A phenylalanine on a helix near the start of the target chain gave this site its most distinctive feature, an aromatic ring on a surface that mixed methionines with polar and charged side chains. The target was Sigma-70, region 4, and the binder was a nanobody of 123 residues.

Target sequence: MTIDETRTFLKSYKSMANRVEYINNKMINVKSIRYDDAQRCSYGEPKTQNDYIIMKDEYLSQMQEIKDSIERLSSMTYRNILFYRYIECLSVYDIAEIMDYSPATVRTYILDAVKELSVIM

Starting nanobody: QVQLVETGGGLVQPGGSLRLSCTASGFSFVGLFSNWVRQAPGKGLEWLSRINIFTGTKKYADSVKGRFTISRDNAKNTLYLQMNSLQPDDTAVYFCARGENGVVLGIGEFDSWGQGTQVTVSS

The predicted pose of the binder on its target:
Amino acid sequence: MTIDETRTFLKSYKSMANRVEYINNKMINVKSIRYDDAQRCSYGEPKTQNDYIIMKDEYLSQMQEIKDSIERLSSMTYRNILFYRYIECLSVYDIAEIMDYSPATVRTYILDAVKELSVIM
Amino acid sequence: QVQLVETGGGLVQPGGSLRLSCTASGFSFVGLFSNWVRQAPGKGLEWLSRINIFTGTKKYADSVKGRFTISRDNAKNTLYLQMNSLQPDDTAVYFCARGENGVVLGIGEFDSWGQGTQVTVSS
């Protein structure tokens, strides 16, 4: 994979996490929206609770594949820095403070970790 | 702006096989998932299969599981659907589809579609 493709893969974690939050909100709001009444009064086929559960389970499985791919890195430093950056979505500044590095070092290590992941994937 | 082009459709006898191809081009070949969808005459869209283009993880609709195989050649930006044991009920226009920037799972959220390729299964 290219470096850019590997970044797209890693960034998809947050995208799917946002979709899970959207699904969680839809499941909470099902009673508030009165889905059953809407089905009787309107044309269409709204999603059920089971549909949302199935979608959420698929997203969680795909999010786990991203974590598993990061875990294939041999360097603990590279695994940790990618987890902070792409799973926990911390800024470079926050990562630098946590790991006791300069921000420049964090950026370099993120790039090197992404490069290594692009090779093994 | 992703452009998708399906090829490989045609006329085949019951029990036969075909391999469909979908070639992607454009400014960015992005998205986590690529999908196959079909539309039989007089019917709605039916989702068939999905692949994670980075991990190769695959999912199939029950109607095609065991007969169809999705695959991808990332070097060629090409998605494939190997269709075996074809029956007249498999007659449809076959599309490849995705959501742009996408982790989308549902047909209603796909915004990039090919023009489709006709598959006809008849004796």

Every structure here was a computed model, and every effect on binding was predicted from those models rather than measured. Positions were numbered sequentially along each chain, without an antibody numbering scheme.

At the start, the nanobody's L32, F54 and T55 gathered around that phenylalanine, the target's F9. Of the three binding loops, CDR1 and CDR2 covered this patch and the target's Q62, while CDR3 reached the target's R19, M55 and Y59. Each step below made one or two swaps in the best design so far, called the reference.

Step 1 changed T to S at position 57 in CDR2, and the result was expected to be a stronger binder. Threonine had rested against the target's E65 and hydrogen bonded to it. Serine kept that bond and added one to the target's Q62, perhaps because losing a methyl group let the hydroxyl settle between both partners. This design became the reference.

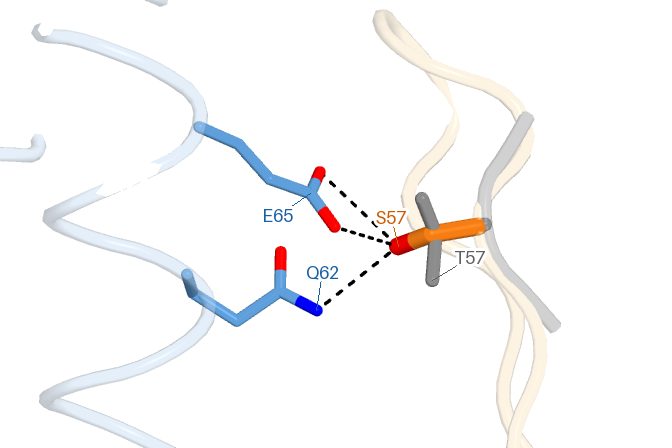
T to S at position 57 beside target Q62 and E65, with the old side chain gray, the new one orange and target residues blue. Each close-up shows one of several predicted models, with close polar atoms joined by dashes; the discussion ignores those that don't recur across predictions.

Step 2 paired F to L at position 54 in CDR2 with E to I at position 109 in CDR3. The prediction was a far weaker binder. F54 had lain against the target's M1, E5, T8 and F9, and E109 had formed a salt bridge with the target's R19. The variant could not be placed reliably on the target, and this step alone could not divide the blame. Both swaps were dropped.

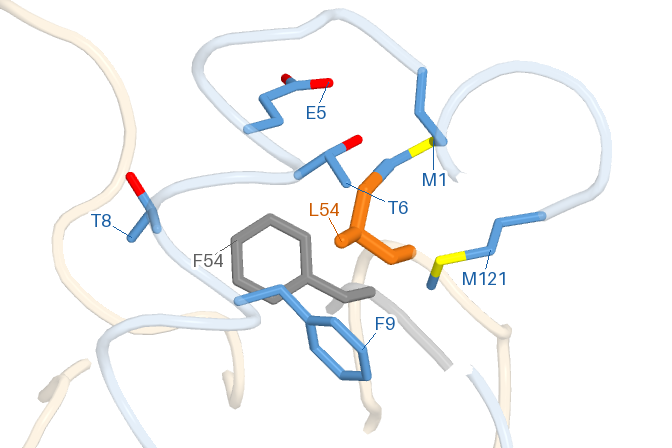
F to L at position 54, with target residues including M1, E5, T8 and F9.

Step 3 combined V to D at position 30 in CDR1 with G to L at position 106 in CDR3, giving what was expected to be a stronger binder. Neither original residue had made a consistent contact. Now D30 grazed the target's T8, and L106 settled against the target's M55. Leucine against methionine was a plausible hydrophobic gain, though neither swap was tested alone. Both were carried forward.

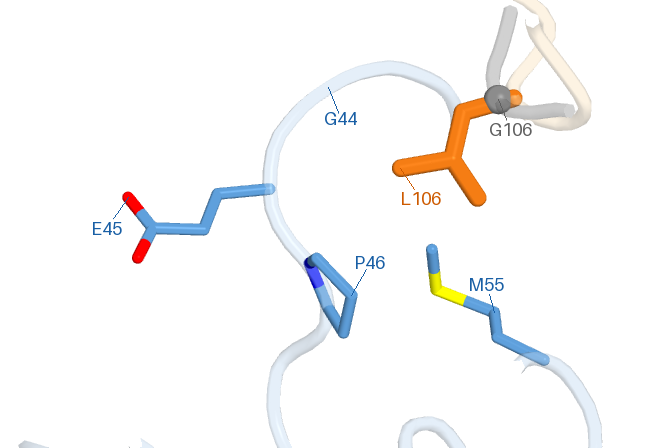
G to L at position 106, with target G44, E45, P46 and M55.

With I to L at position 107 in CDR3, step 4 was expected to yield a much weaker binder. Isoleucine had leaned on the target's Y43, and with leucine no dependable binding arrangement emerged. The two differ only in where they branch, which suggested that shape mattered here beyond hydrophobicity. The reference kept I107.

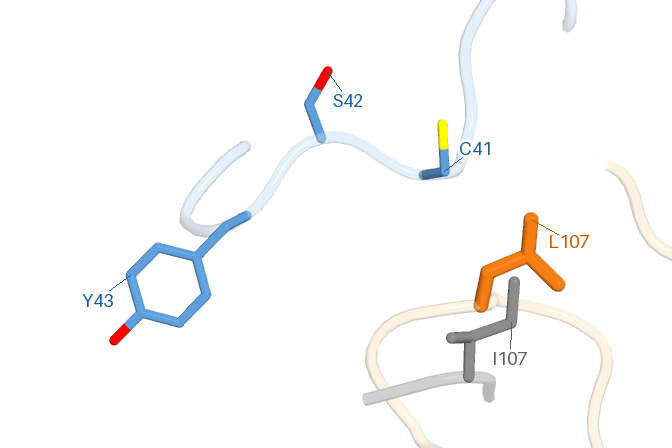
I to L at position 107, near target C41, S42 and Y43.

Step 5 swapped R to L at position 50 in CDR2, and a weaker binder was predicted. In the reference, arginine formed a salt bridge with the target's E58. Leucine had no charge to offer and found no lasting contact. The nanobody's K59 gained some packing against E58, apparently too little to compensate, so R50 stayed.

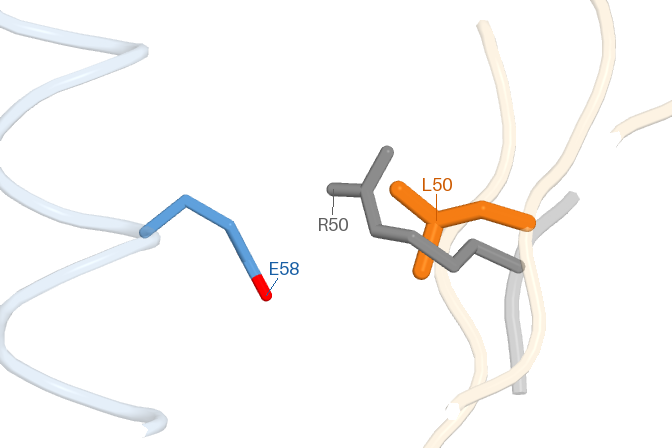
R to L at position 50, with target E58.

Step 6 brought together R to K at position 50 and G to S at position 108 in CDR3. This variant was expected to be a far weaker binder and was set aside. Beforehand, R50 had paired with the target's E58 and G108 had just brushed the target's Y43. Afterward, the modelled complex was too uncertain to show what either replacement did.

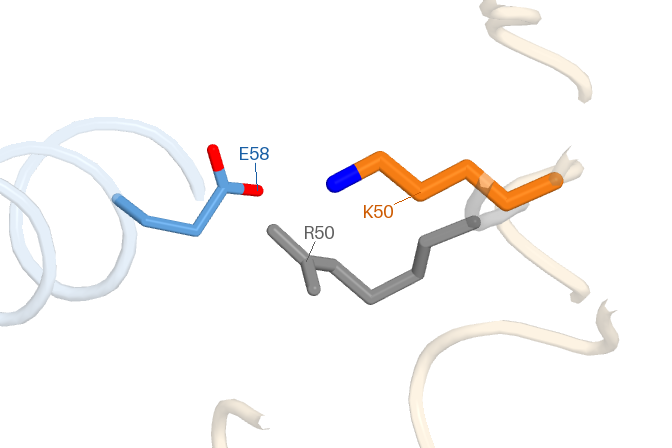
R to K at position 50, one of the paired swaps, with target E58.

Step 7 made the R to K swap at position 50 by itself, and it too was expected to give a far weaker binder. Again there was no trustworthy placement, so lysine was enough to cause a large loss without S108. Positive charge alone evidently did not replace arginine, whose longer reach and broad hydrogen bonding group may have suited the target's E58. The contacts did not explain why lysine fared worse than leucine. The reference stood.

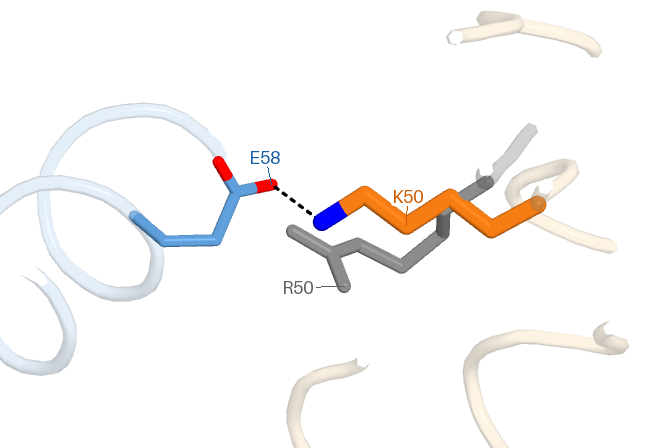
The single R to K swap at position 50, beside target E58.

Step 8 altered two CDR1 neighbors, L to I at position 32 and F to T at position 33. A much weaker binder was predicted. L32 had touched the target's S12 and M16, but isoleucine held only M16. F33 had lain against the target's Q62, which the smaller threonine scarcely reached. The nanobody also shifted, with its F54 losing the target's T8 and its V103 losing the target's S15. The pair seemed to help seat the other loops, and neither swap was kept.

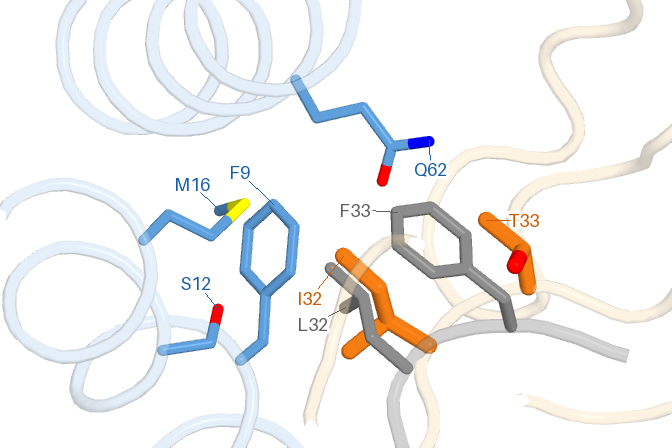
L to I at position 32 and F to T at position 33, with target F9, S12, M16 and Q62.

In step 9, F to L at position 54 was tried alone and was expected to make a far weaker binder. The ring had spanned the target's M1, E5, T8 and F9, whereas the leucine variant found no convincing fit. A broad, flat side chain probably suited this patch better, and F54 stayed. This swap could account for the loss in step 2, leaving the effect of I109 unknown.

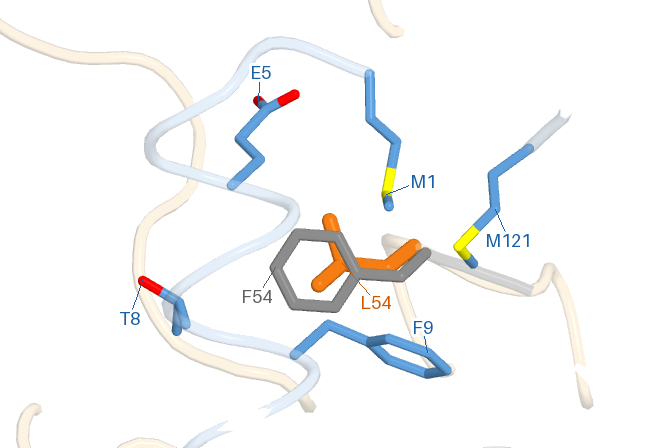
The single F to L swap at position 54, among target M1, E5, T8, F9 and M121.

Step 10 changed F to S at position 29 in CDR1, and predicted binding was about the same. This phenylalanine had only skimmed the target's E5 and T8, and serine made no regular contact. A ring so lightly engaged presumably had little to lose. The reference was unchanged.

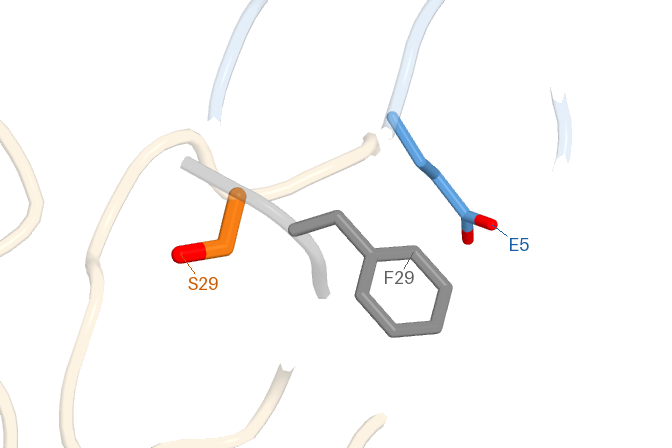
F to S at position 29, with target E5.

Step 11, R to E at position 50, was expected to produce a much weaker binder. The swap replaced the positive partner of the target's E58 with another negative charge, and no reliable complex resulted. Repulsion was a likely contributor, although lysine had shown that charge was only part of the story. Arginine was retained.

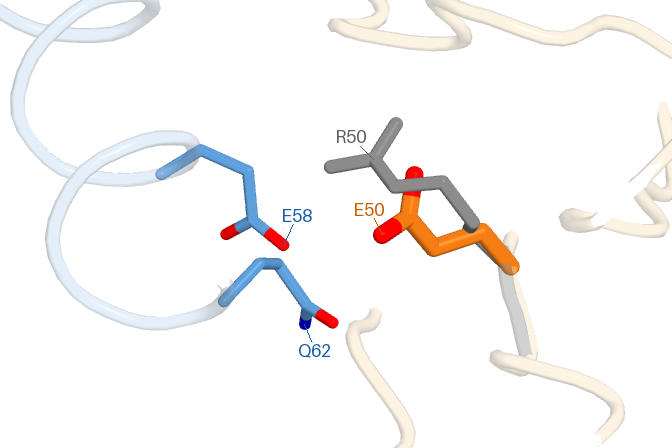
R to E at position 50 near target E58, with the variant laid onto the earlier design's pose.

Step 12 swapped L to N at position 32, for which the prediction was a far weaker binder. Leucine had nestled against the target's S12 and M16, while the asparagine variant had no well-defined position on the target. Asparagine is similar in size, but its polar amide was probably a poor match for methionine. L32 remained.

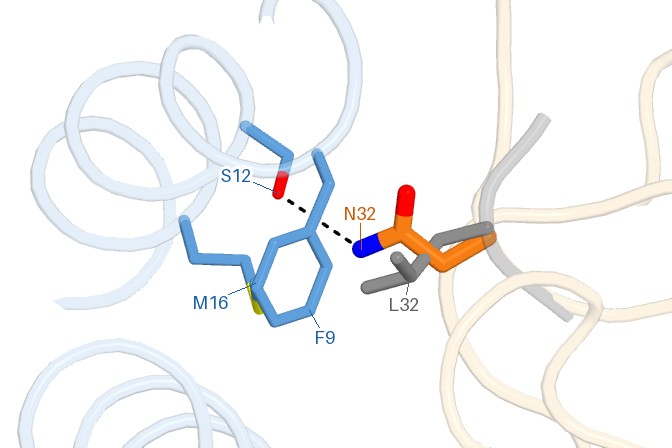
L to N at position 32, with target F9, S12 and M16.

Step 13 changed V to E at position 104 in CDR3, and this design was expected to be a stronger binder. Valine had made only glancing contact with the target's R19 and Y59. Glutamate formed a salt bridge with R19, likely making better use of a spot beside a positive charge. Elsewhere, the nanobody's L32 gained contact with the target's F9, and its V103 lost packing against Y59. This became the reference.

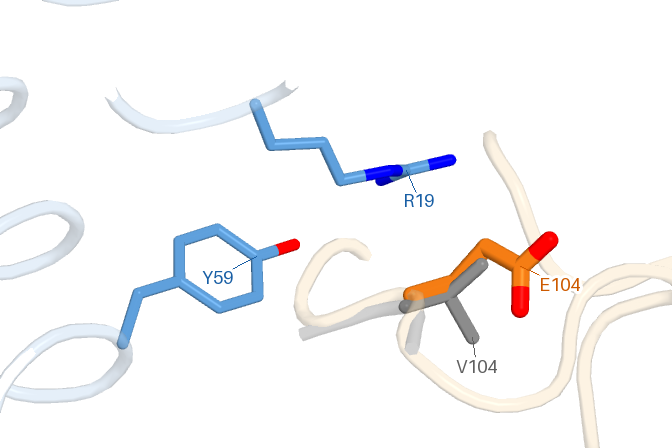
V to E at position 104, with target R19 and Y59.

After F to I at position 54 in step 14, the expectation was a weaker binder. Isoleucine held on to the target's M1 and F9 but lost E5 and T8, again suggesting that the ring's breadth mattered. The nanobody's S57 also lost its hydrogen bond to the target's Q62, while its R50 gained a salt bridge to the target's E58 that the latest reference lacked. Why isoleucine cost less than leucine was unclear. The swap was dropped.

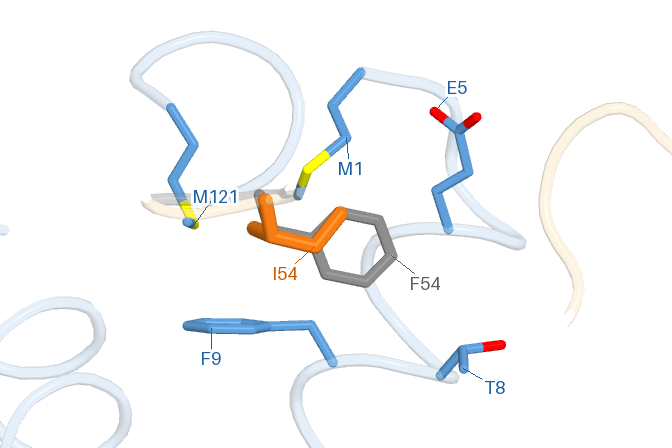
F to I at position 54, among target M1, E5, T8, F9 and M121.

Step 15 swapped G to Y at position 108, and the variant was expected to bind about as well as the reference. Glycine had lightly touched the target's Y43, whereas tyrosine lay against G44 and E45 in the same target loop. The contacts did not reveal why the added packing brought no gain, and G108 stayed.

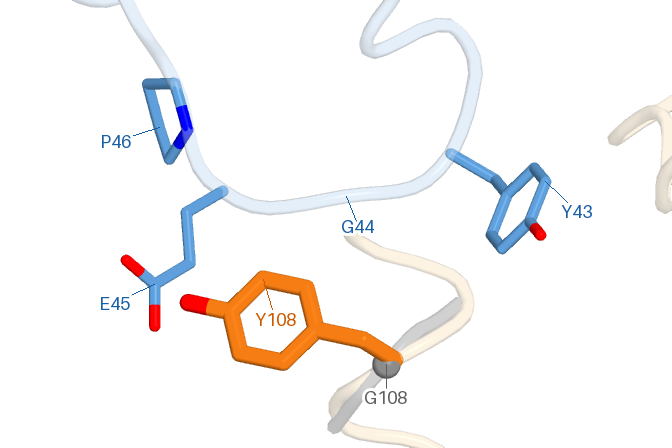
G to Y at position 108, with target Y43, G44, E45 and P46.

The best design of the series was the one from step 13, expected to be a far stronger binder than the start. It carried V to D at position 30, T to S at position 57, V to E at position 104 and G to L at position 106, and its interface was modelled with confidence.

Final nanobody: QVQLVETGGGLVQPGGSLRLSCTASGFSFDGLFSNWVRQAPGKGLEWLSRINIFTGSKKYADSVKGRFTISRDNAKNTLYLQMNSLQPDDTAVYFCARGENGVELLIGEFDSWGQGTQVTVSS

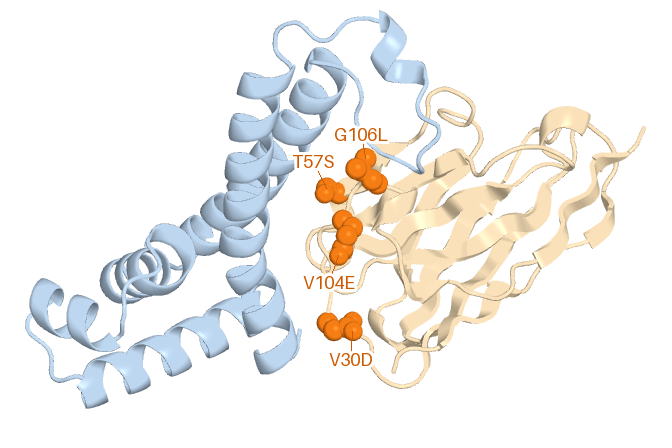
The whole final complex, with the target pale blue, the nanobody pale orange and side chains that differ from the start as orange spheres.

Against this target, the predictions favored closely fitted hydrophobic side chains supported by well-placed polar ones. On the nanobody, that meant phenylalanine at 54 and leucine at 32 around the target's F9, valine at 103 by the target's M16, leucines at 105 and 106 on the target's M55, and isoleucine at 107. The target's Q62 and E65 were served by hydrogen bonds from the small polar N52, T55 and S57, with F33 resting against Q62. Charges were best matched by glutamates at 104 and 109 facing the target's R19 and lysine at 59 facing the target's E58. Arginine was preferred at 50, even though its own bridge to E58 was not present in every model.

The predictions disfavored trading the ring at 54 for an aliphatic side chain, putting a polar residue at 32, or changing 32 and 33 together to isoleucine and threonine. They also warned against trusting swaps that look conservative, since R to K at position 50 and I to L at position 107 each carried a large predicted cost. The lightly engaged positions 29 and 108 each tolerated a big change in size, with no expected gain in binding.